# Designing a minibinder for a deazaflavin-dependent oxidoreductase

A tryptophan sits among the phenylalanines of one helix in our target, a nitroreductase family deazaflavin-dependent oxidoreductase from Actinomycetes. That helix, with nearby strands and loops, forms the site for a 77-residue minibinder.

The target sequence: MRRVYGVKRWLYRGDRPNAVARTLNRFWSARFGSGGRLARTRDVELIVTGRSSGRSLAFPIVLADINDTWYAVSMLGANANWVRNVRAAGGAATIRHGQSWDVHLAEVPVPQRAPILKRYLDVAPGARPHVPVDRSEPVEAFVPIAADFPVFRVDGCAPEAPHH

The starting binder: QRRLSDEEMAAFVHSADFLALYNRMMDAIEAYYERNPGADDDADRAFLAELAAFLREEFPKYPGIDPDGVEEFVRAL

Predicted structure:
């Protein structure tokens, strides 16, 4: 049975975040929320419950696309805060780009990551200095490093995939 | 310090150096609540001041980070 995570959690989440969460959410909303000016559909906020705070935390990410499917990639590896929070939440998250979508992030097995990592470097210039393989290399060059970079498939309703 | 354009801010928040620093800040937030499960708004505001100081002290260690972007972010704390 498919679990519809975000709908139920969203309906029962507290609307009284602590002052730290309120301050961060105010900044992101003012710069990138419903009135935000992110030019590309792939430039999103990933919102996930903090494993220690219990509050919704927003992380700016760039989604990679393959065959009209969105993928979230951690350029910081498995120790990234959002990766640990997503894993602790069982994959439950929200993606925001103007609108919000409750999604499930399904972890992609290591053998399937290489083409996604190569695509990610193509669409996320900010990640290029952090990943030790150049985007011009063939997909096979990404295989030896694939285990270092968690990849999650975005399942559920999501923004329309880019066409370029 | 100047306010970044929307395009400059988008490039800043998606840069590897900012995201590495942001990740450390988020880890500090999680650790704060582990140590202070009963924190009230006054404790949180004091902690936000500590986060601002942390960001200002640490960002020069990231050569690719835009200092105007850091200051704009820190002012919002």
């Amino acid at each position: 049975m498919r679990r519809v995570y975000g709908v139920k959690r969203w309906l029962y989440r507290g609307d009284r975040p602590n002052a730290v969460a309120r301050t961060l959410n105010r900044f992101w909303s003012a710069r990138f929320g419903s009135g935000g000016r992110l030019a590309r559909t792939r430039d999103v906020e990933l919102i996930v419950t903090g494993r220690s705070s219990g509050r919704s935390l927003a992380f700016p990410i760039v989604l990679a696309d393959i065959n009209d499917t969105w993928y979230a990639v951690s350029m910081l590896g498995a120790n990234a805060n959002w990766v640990r929070n997503v894993r602790a939440a069982g994959g439950a998250a929200t993606i925001r780009h103007g609108q919000s979508w409750d999604v499930h992030l399904a972890e992609v097995p290591v053998p399937q990551r290489a083409p996604i990592l190569k695509r990610y470097l193509d669409v996320a210039p900010g990640a290029r200095p952090h990943v030790p393989v150049d985007r011009s290399e063939p997909v096979e060059a990404f295989v030896p490093i694939a285990a270092d970079f968690p990849v999650f498939r975005v399942d559920g309703c999501a923004p329309e995939a880019p066409h370029h | 310090q100047r306010r970044l354009s929307d395009e400059e801010m988008a490039a800043f928040v998606h840069s590897a150096d900012f995201l590495a620093l942001y990740n450390r800040m988020m880890d500090a937030i999680e650790a704060y609540y582990e140590r202070n499960p009963g924190a009230d708004d006054d404790a949180d505001r004091a902690f936000l001041a500590e986060l601002a100081a942390f960001l200002r002290e640490e960002f020069p260690k990231y050569p690719g980070i835009d200092p105007d972007g850091v200051e704009e972010f820190v002012r919002a704390l």

Every structure and binding change here comes from a computational model judging predicted interfaces, not from measurement. Each mutant is built from, and compared with, the best design so far, called the reference.

## The serine loop and the binder's N-terminus

The binder's Glu30 rests against the target's Gly50 and Ser52, and hydrogen-bonds to Asn85 and the backbone of Ser52 and Ser53. Could E30L cost the binder some grip? Yes, the predicted grip loosens sharply. The model cannot place this mutant reliably, probably because leucine's side chain offers no hydrogen bonds to this polar patch.

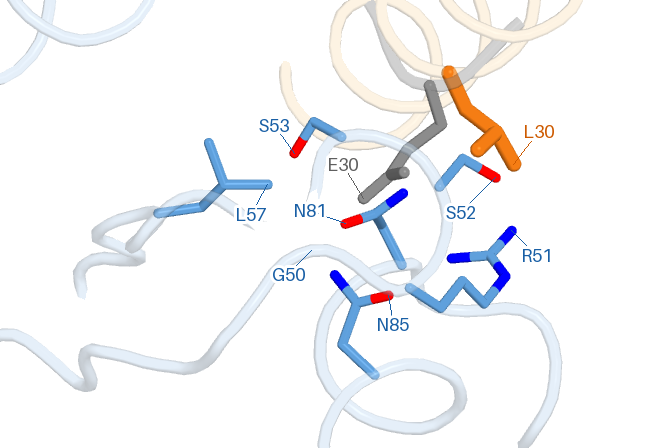
E30L laid onto the reference pose, with the old side chain gray, the new one orange and target residues, including Ser52, Ser53 and Asn85, blue. The close-ups each come from a single predicted structure, whose polar contacts are dashed; the text goes by what most predictions agree on, which may be fewer bonds.

The binder's Leu4 only grazes the target's Arg31. Does L4T reduce the binder's hold? Yes, the modelled hold is reduced. Threonine finds no lasting contact, and the salt bridge from binder Asp6 to Arg31 disappears, as does the bond from binder Glu30 to target Asn85. The cost may therefore be indirect.

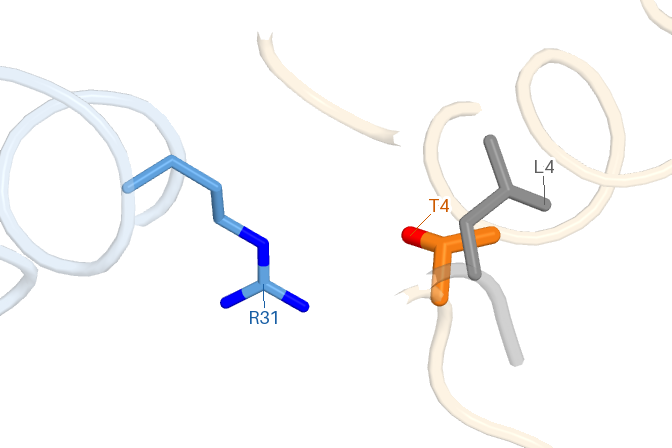
L4T beside the target's Arg31.

## The central strand

The binder's Leu19 lies against the target's Pro60 and Met75. Is L19Q an upgrade over the reference? Yes, it is a large predicted upgrade, and this mutant becomes the reference. Glutamine keeps the Met75 contact and hydrogen-bonds to the Pro60 backbone, while binder Phe18 meets target Trp28. The amide likely satisfies a backbone carbonyl that leucine could only cover.

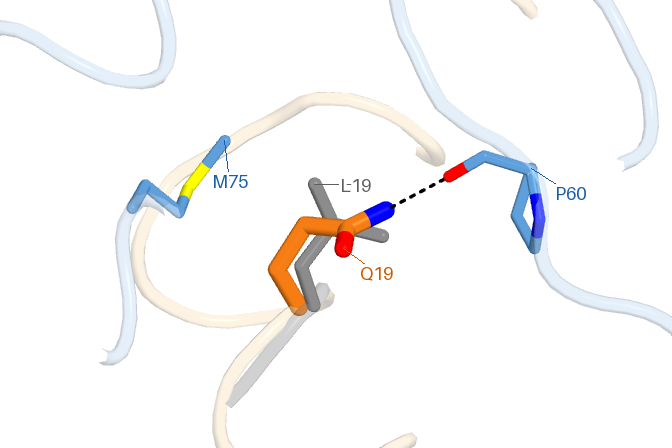
L19Q with the target's Pro60 and Met75.

The binder's Tyr22 nestles against the target's Trp28, Phe59 and Pro60, hydrogen-bonding to Trp28 and the Ala58 backbone. Does Y22V compromise binding? Yes, predicted binding is badly compromised. No trustworthy arrangement emerges, presumably because valine has neither the ring's reach nor its hydroxyl.

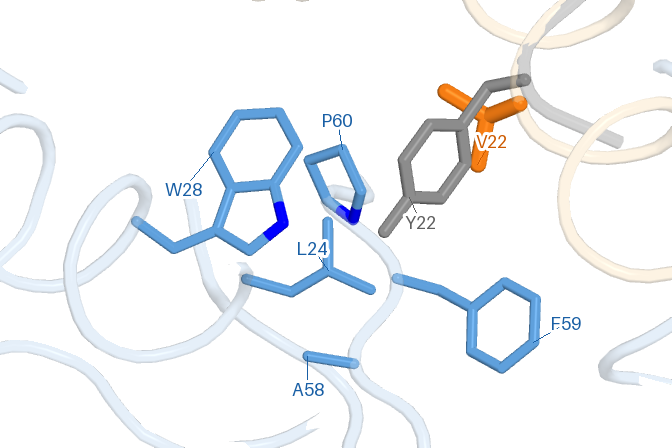
Y22V laid onto the reference pose, near the target's Trp28, Ala58, Phe59 and Pro60.

## The far end of helix 2 and the binder's C-terminus

The binder's Glu34 leans on the target's Ser52. Is complex formation favoured or disfavoured by E34T? Strongly disfavoured, the model predicts. Threonine makes no stable contact, and the binder shifts, gaining contacts with the target's Trp10 and Arg13 while its first helix loses some packing. Threonine's branched side chain suits helices poorly, which may contribute.

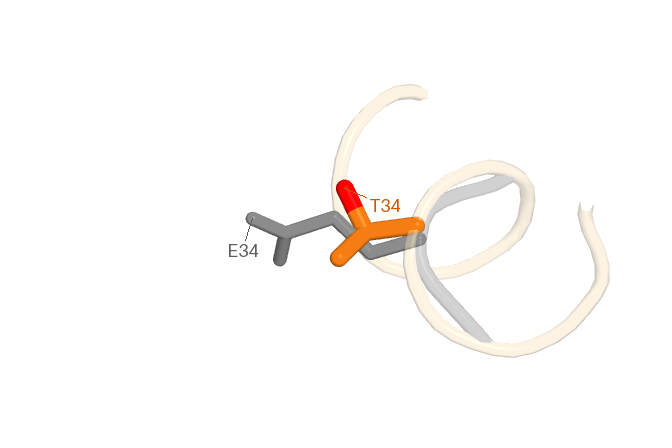
E34T, with the old binder laid onto the new pose and no target residue close enough to draw.

The binder's terminal Leu77 just brushes the target's Thr23 and Leu24. Could L77R loosen the grip? Yes, the computed grip loosens. Arginine settles against Thr23, but the pose moves and binder Tyr22 parts from target Trp28. That loss plausibly outweighs the local gain.

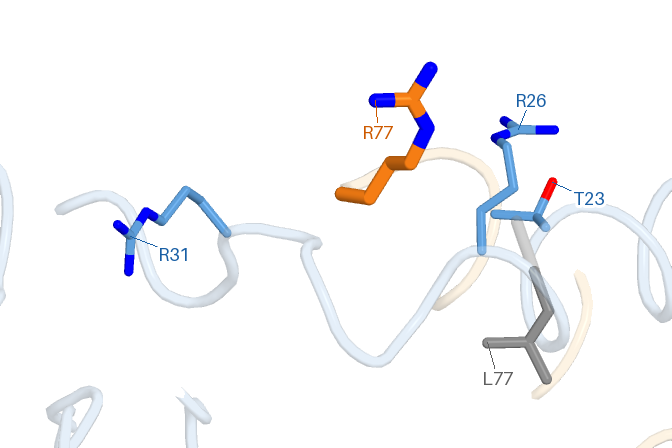
L77R near the target's Thr23, Arg26 and Arg31, with the old binder laid onto the new pose.

The binder's Met26 touches the target's Leu57, Phe59 and Asn81. Binder Asp27 hydrogen-bonds to Asn81 and pairs with target Arg84, while binder Tyr33 hydrogen-bonds to target Asn18 and contacts Val20, Ser53 and Arg55. Do M26Q, D27F and Y33W together reduce the hold? Yes, the predicted hold falls steeply, leaving no dependable pose. Losing Asp27's polar bonds is one candidate cause, but no mutation can be singled out.

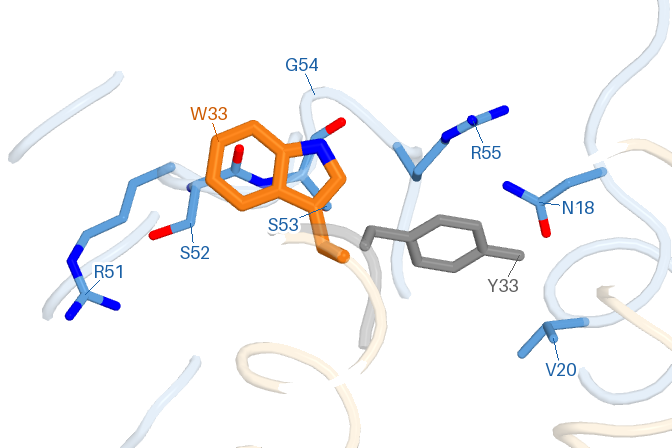
Y33W from the triple mutant, laid onto the reference pose near the target's Asn18, Val20, Ser53 and Arg55.

Back at the binder's Leu77, with its faint touch on target Thr23 and Leu24, is L77Y an upgrade? No, it is a predicted downgrade. Tyrosine also reaches Thr23, but binder Tyr33 stops packing against target Asn18, and binder Asp44 loses its bond to the target's Ala19 backbone. Despite some new contacts, both larger replacements seem to disturb the fit elsewhere.

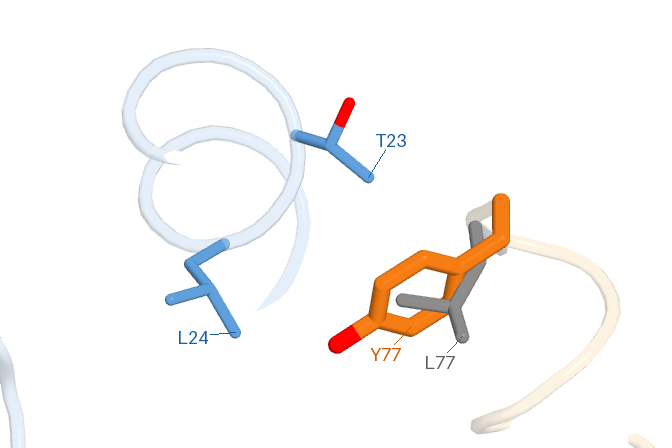
L77Y beside the target's Thr23 and Leu24.

The binder's Ile29 sits on target Val20, and binder Glu34 on target Ser52. Between them, Glu30 touches the target's Gly50 and Leu57 and hydrogen-bonds to Ser52 and Ser53. Do I29K, E30L and E34L compromise binding? Yes, severely in the model, which settles on no convincing complex. E30L was damaging alone and may be explanation enough, although a charge beside nonpolar Val20 could add to the cost.

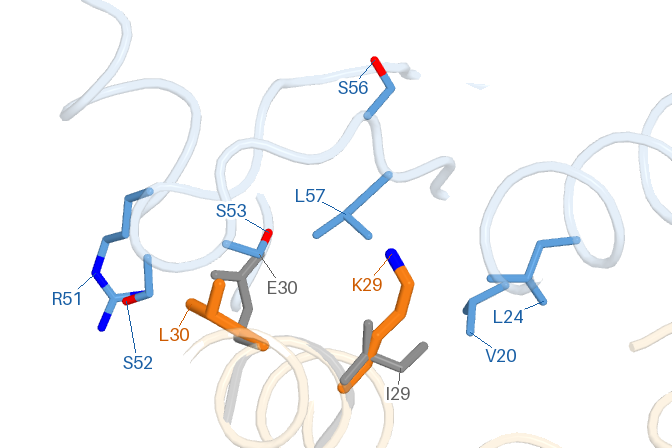
E30L and I29K laid onto the reference pose, near the target's Val20, Ser52, Ser53 and Leu57.

## Along the target's tryptophan-bearing helix

The binder's Tyr22 bridges target Trp28 and Ala58, its Ile29 covers target Val20, and its Leu77 skims target Thr23 and Leu24. Is complex formation favoured or disfavoured by Y22F, I29A and L77M together? Heavily disfavoured, by prediction. Phe22 trades tyrosine's partners for Leu24, Ala29 hardly reaches Val20, and Met77 meets Thr23. Binder Ala16 also lets go of the target's Gly126, Pro129 and His130. The missing hydroxyl is a reasonable suspect, though this mutant does not isolate it.

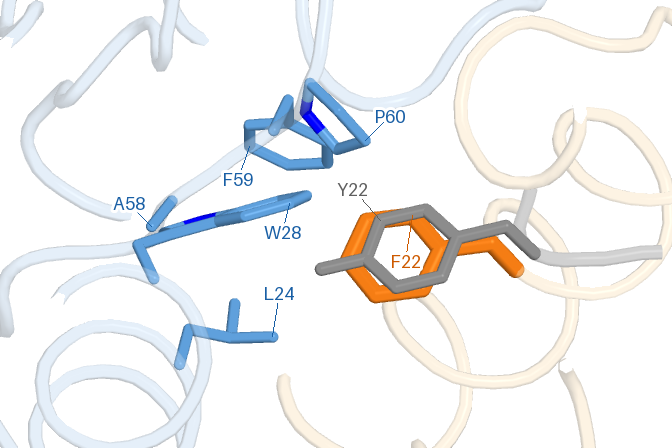
Y22F with the target's Leu24, Trp28, Ala58, Phe59 and Pro60.

The binder's Asp41 forms a salt bridge with the target's Arg22. Could D41F cost some grip? Yes, the expected grip is far looser, and the binder's placement becomes uncertain. Exchanging a charge partner for a bulky nonpolar ring is the likely reason.

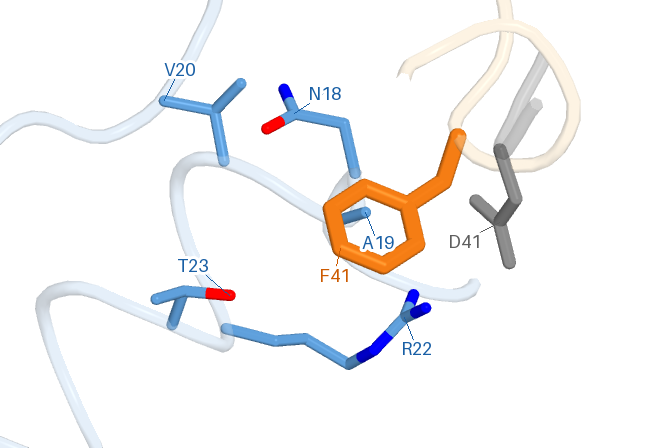
D41F laid onto the reference pose, near the target's Ala19, Arg22 and Thr23.

## Around the binder's first two helices

The binder's His14 contacts the target's Asp43, Pro60, Ile61 and Val62. Does H14F reduce the hold? No, the predicted hold becomes firmer, and this mutant is the new reference. Phenylalanine keeps those neighbours and adds target Phe32, although binder Phe18 leaves target Trp28. A nonpolar ring probably suits this mostly hydrophobic patch better.

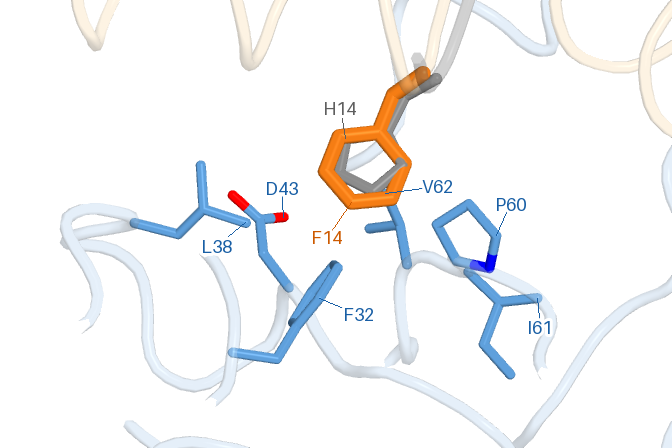
H14F among the target's Phe32, Asp43, Pro60, Ile61 and Val62.

The binder's Phe14 now occupies that patch, while its Met25 touches target Leu24 and its Ala76 touches target Phe27. Are F14E, M25F and A76Q together an upgrade? No, they are a large computed downgrade. In a different pose, Glu14 lies against the target's Arg37 and Leu38, Phe25 scarcely meets Leu24, and Gln76 stays on Phe27. A carboxylate may be unwelcome among hydrophobic residues and beside target Asp43, but the other mutations could share the blame.

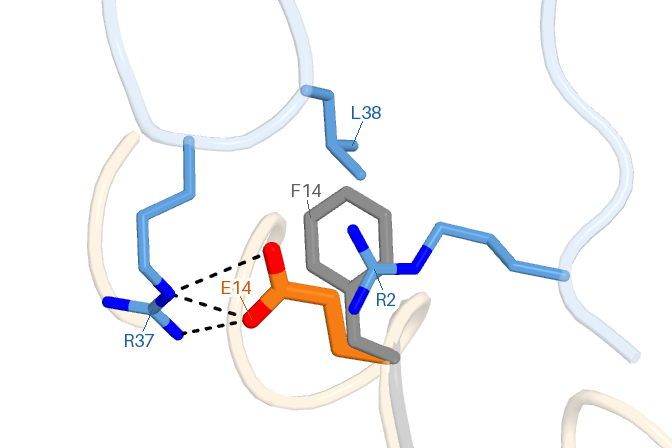
F14E near the target's Arg2, Arg37 and Leu38, with the old binder laid onto the new pose.

The binder's Ala20 makes only glancing contact with the target's Leu76 and His130. Does A20Q compromise binding? No, predicted binding is about the same, and the reference stays. Glutamine engages those residues just as lightly, suggesting that this position contributes little.

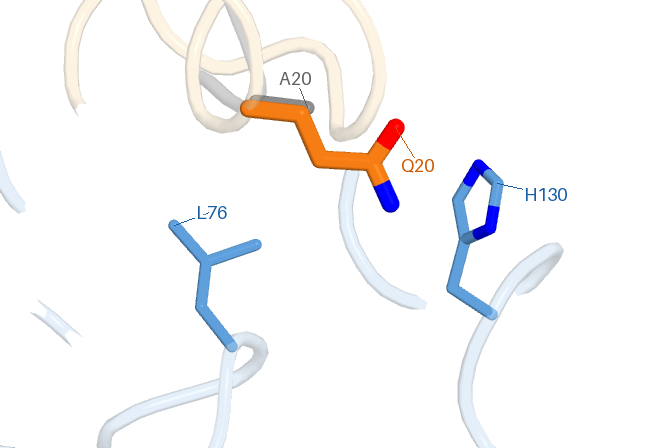
A20Q beside the target's Leu76 and His130.

The binder's Met9 rests on target Phe27 and Arg31, and its Asn23 touches target Leu76 and hydrogen-bonds to the Asn81 backbone. Binder Tyr33 still bonds to target Asn18 amid Val20, Ser53 and Arg55. Is complex formation favoured or disfavoured by M9F, N23D and Y33W? Favoured in the model, and all three are carried forward.

Phe9 extends its packing to target Trp28 and Phe32, and Asp23 keeps its bond while adding target Ala80. Trp33 gives up the Asn18 hydrogen bond but gains target Leu57. Elsewhere, the binder's Leu4, Ser5 and Asp6 form bonds with Arg31, and its Glu30 releases Ser53. Broader aromatic packing may explain the gain, though the credit cannot be divided. Y33W also appeared in a much poorer mutant, so the company a mutation keeps matters.

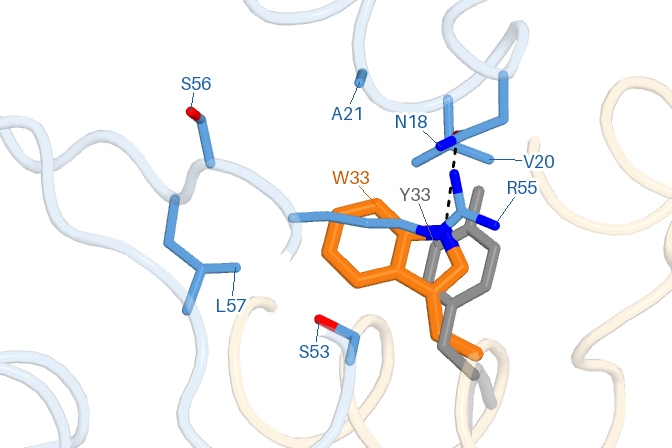
Y33W with the target's Asn18, Val20, Ser53, Arg55 and Leu57.

## The whole interface

The best design carries M9F, H14F, L19Q, N23D and Y33W. Its interface is modelled with confidence, and it is predicted to bind far better than the starting binder.

Its sequence: QRRLSDEEFAAFVFSADFQALYDRMMDAIEAYWERNPGADDDADRAFLAELAAFLREEFPKYPGIDPDGVEEFVRAL

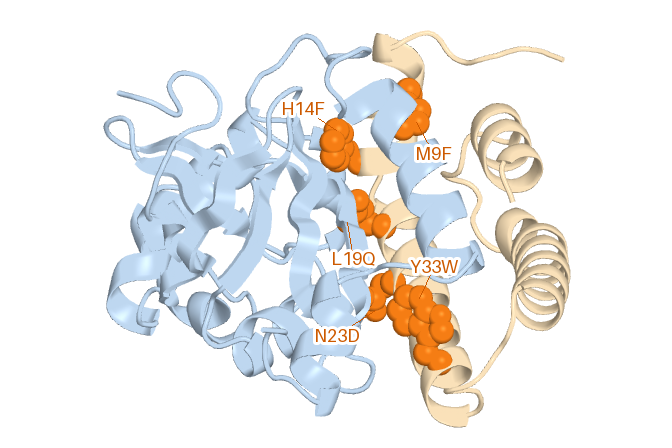
The final complex, with the target pale blue, the binder pale orange and the mutated side chains as orange spheres.

The predictions favour a binder whose second helix supplies well-placed polar groups. Glutamine at 19 bonds to the target's Pro60 backbone, and tyrosine at 22 links target Trp28 to Ala58. Glutamate is preferred to leucine at 30, where it ends up engaging the target's Arg51, Asn81 and Asn85, and to threonine at 34, beside target Ser52. On the next helix, aspartate at 41 pairs with target Arg22.

Aromatic rings are favoured where the target offers hydrophobic surface. The evidence is clearest for phenylalanine at binder position 14, while phenylalanine at 9 and tryptophan at 33 are supported only as a package with aspartate at 23.

The predictions argue against replacing the binder's Glu30 or Asp41 with hydrophobic side chains, or shrinking its Tyr22. They also favour keeping leucine at 4 and 77, where even lightly engaged residues appear to influence contacts across the interface.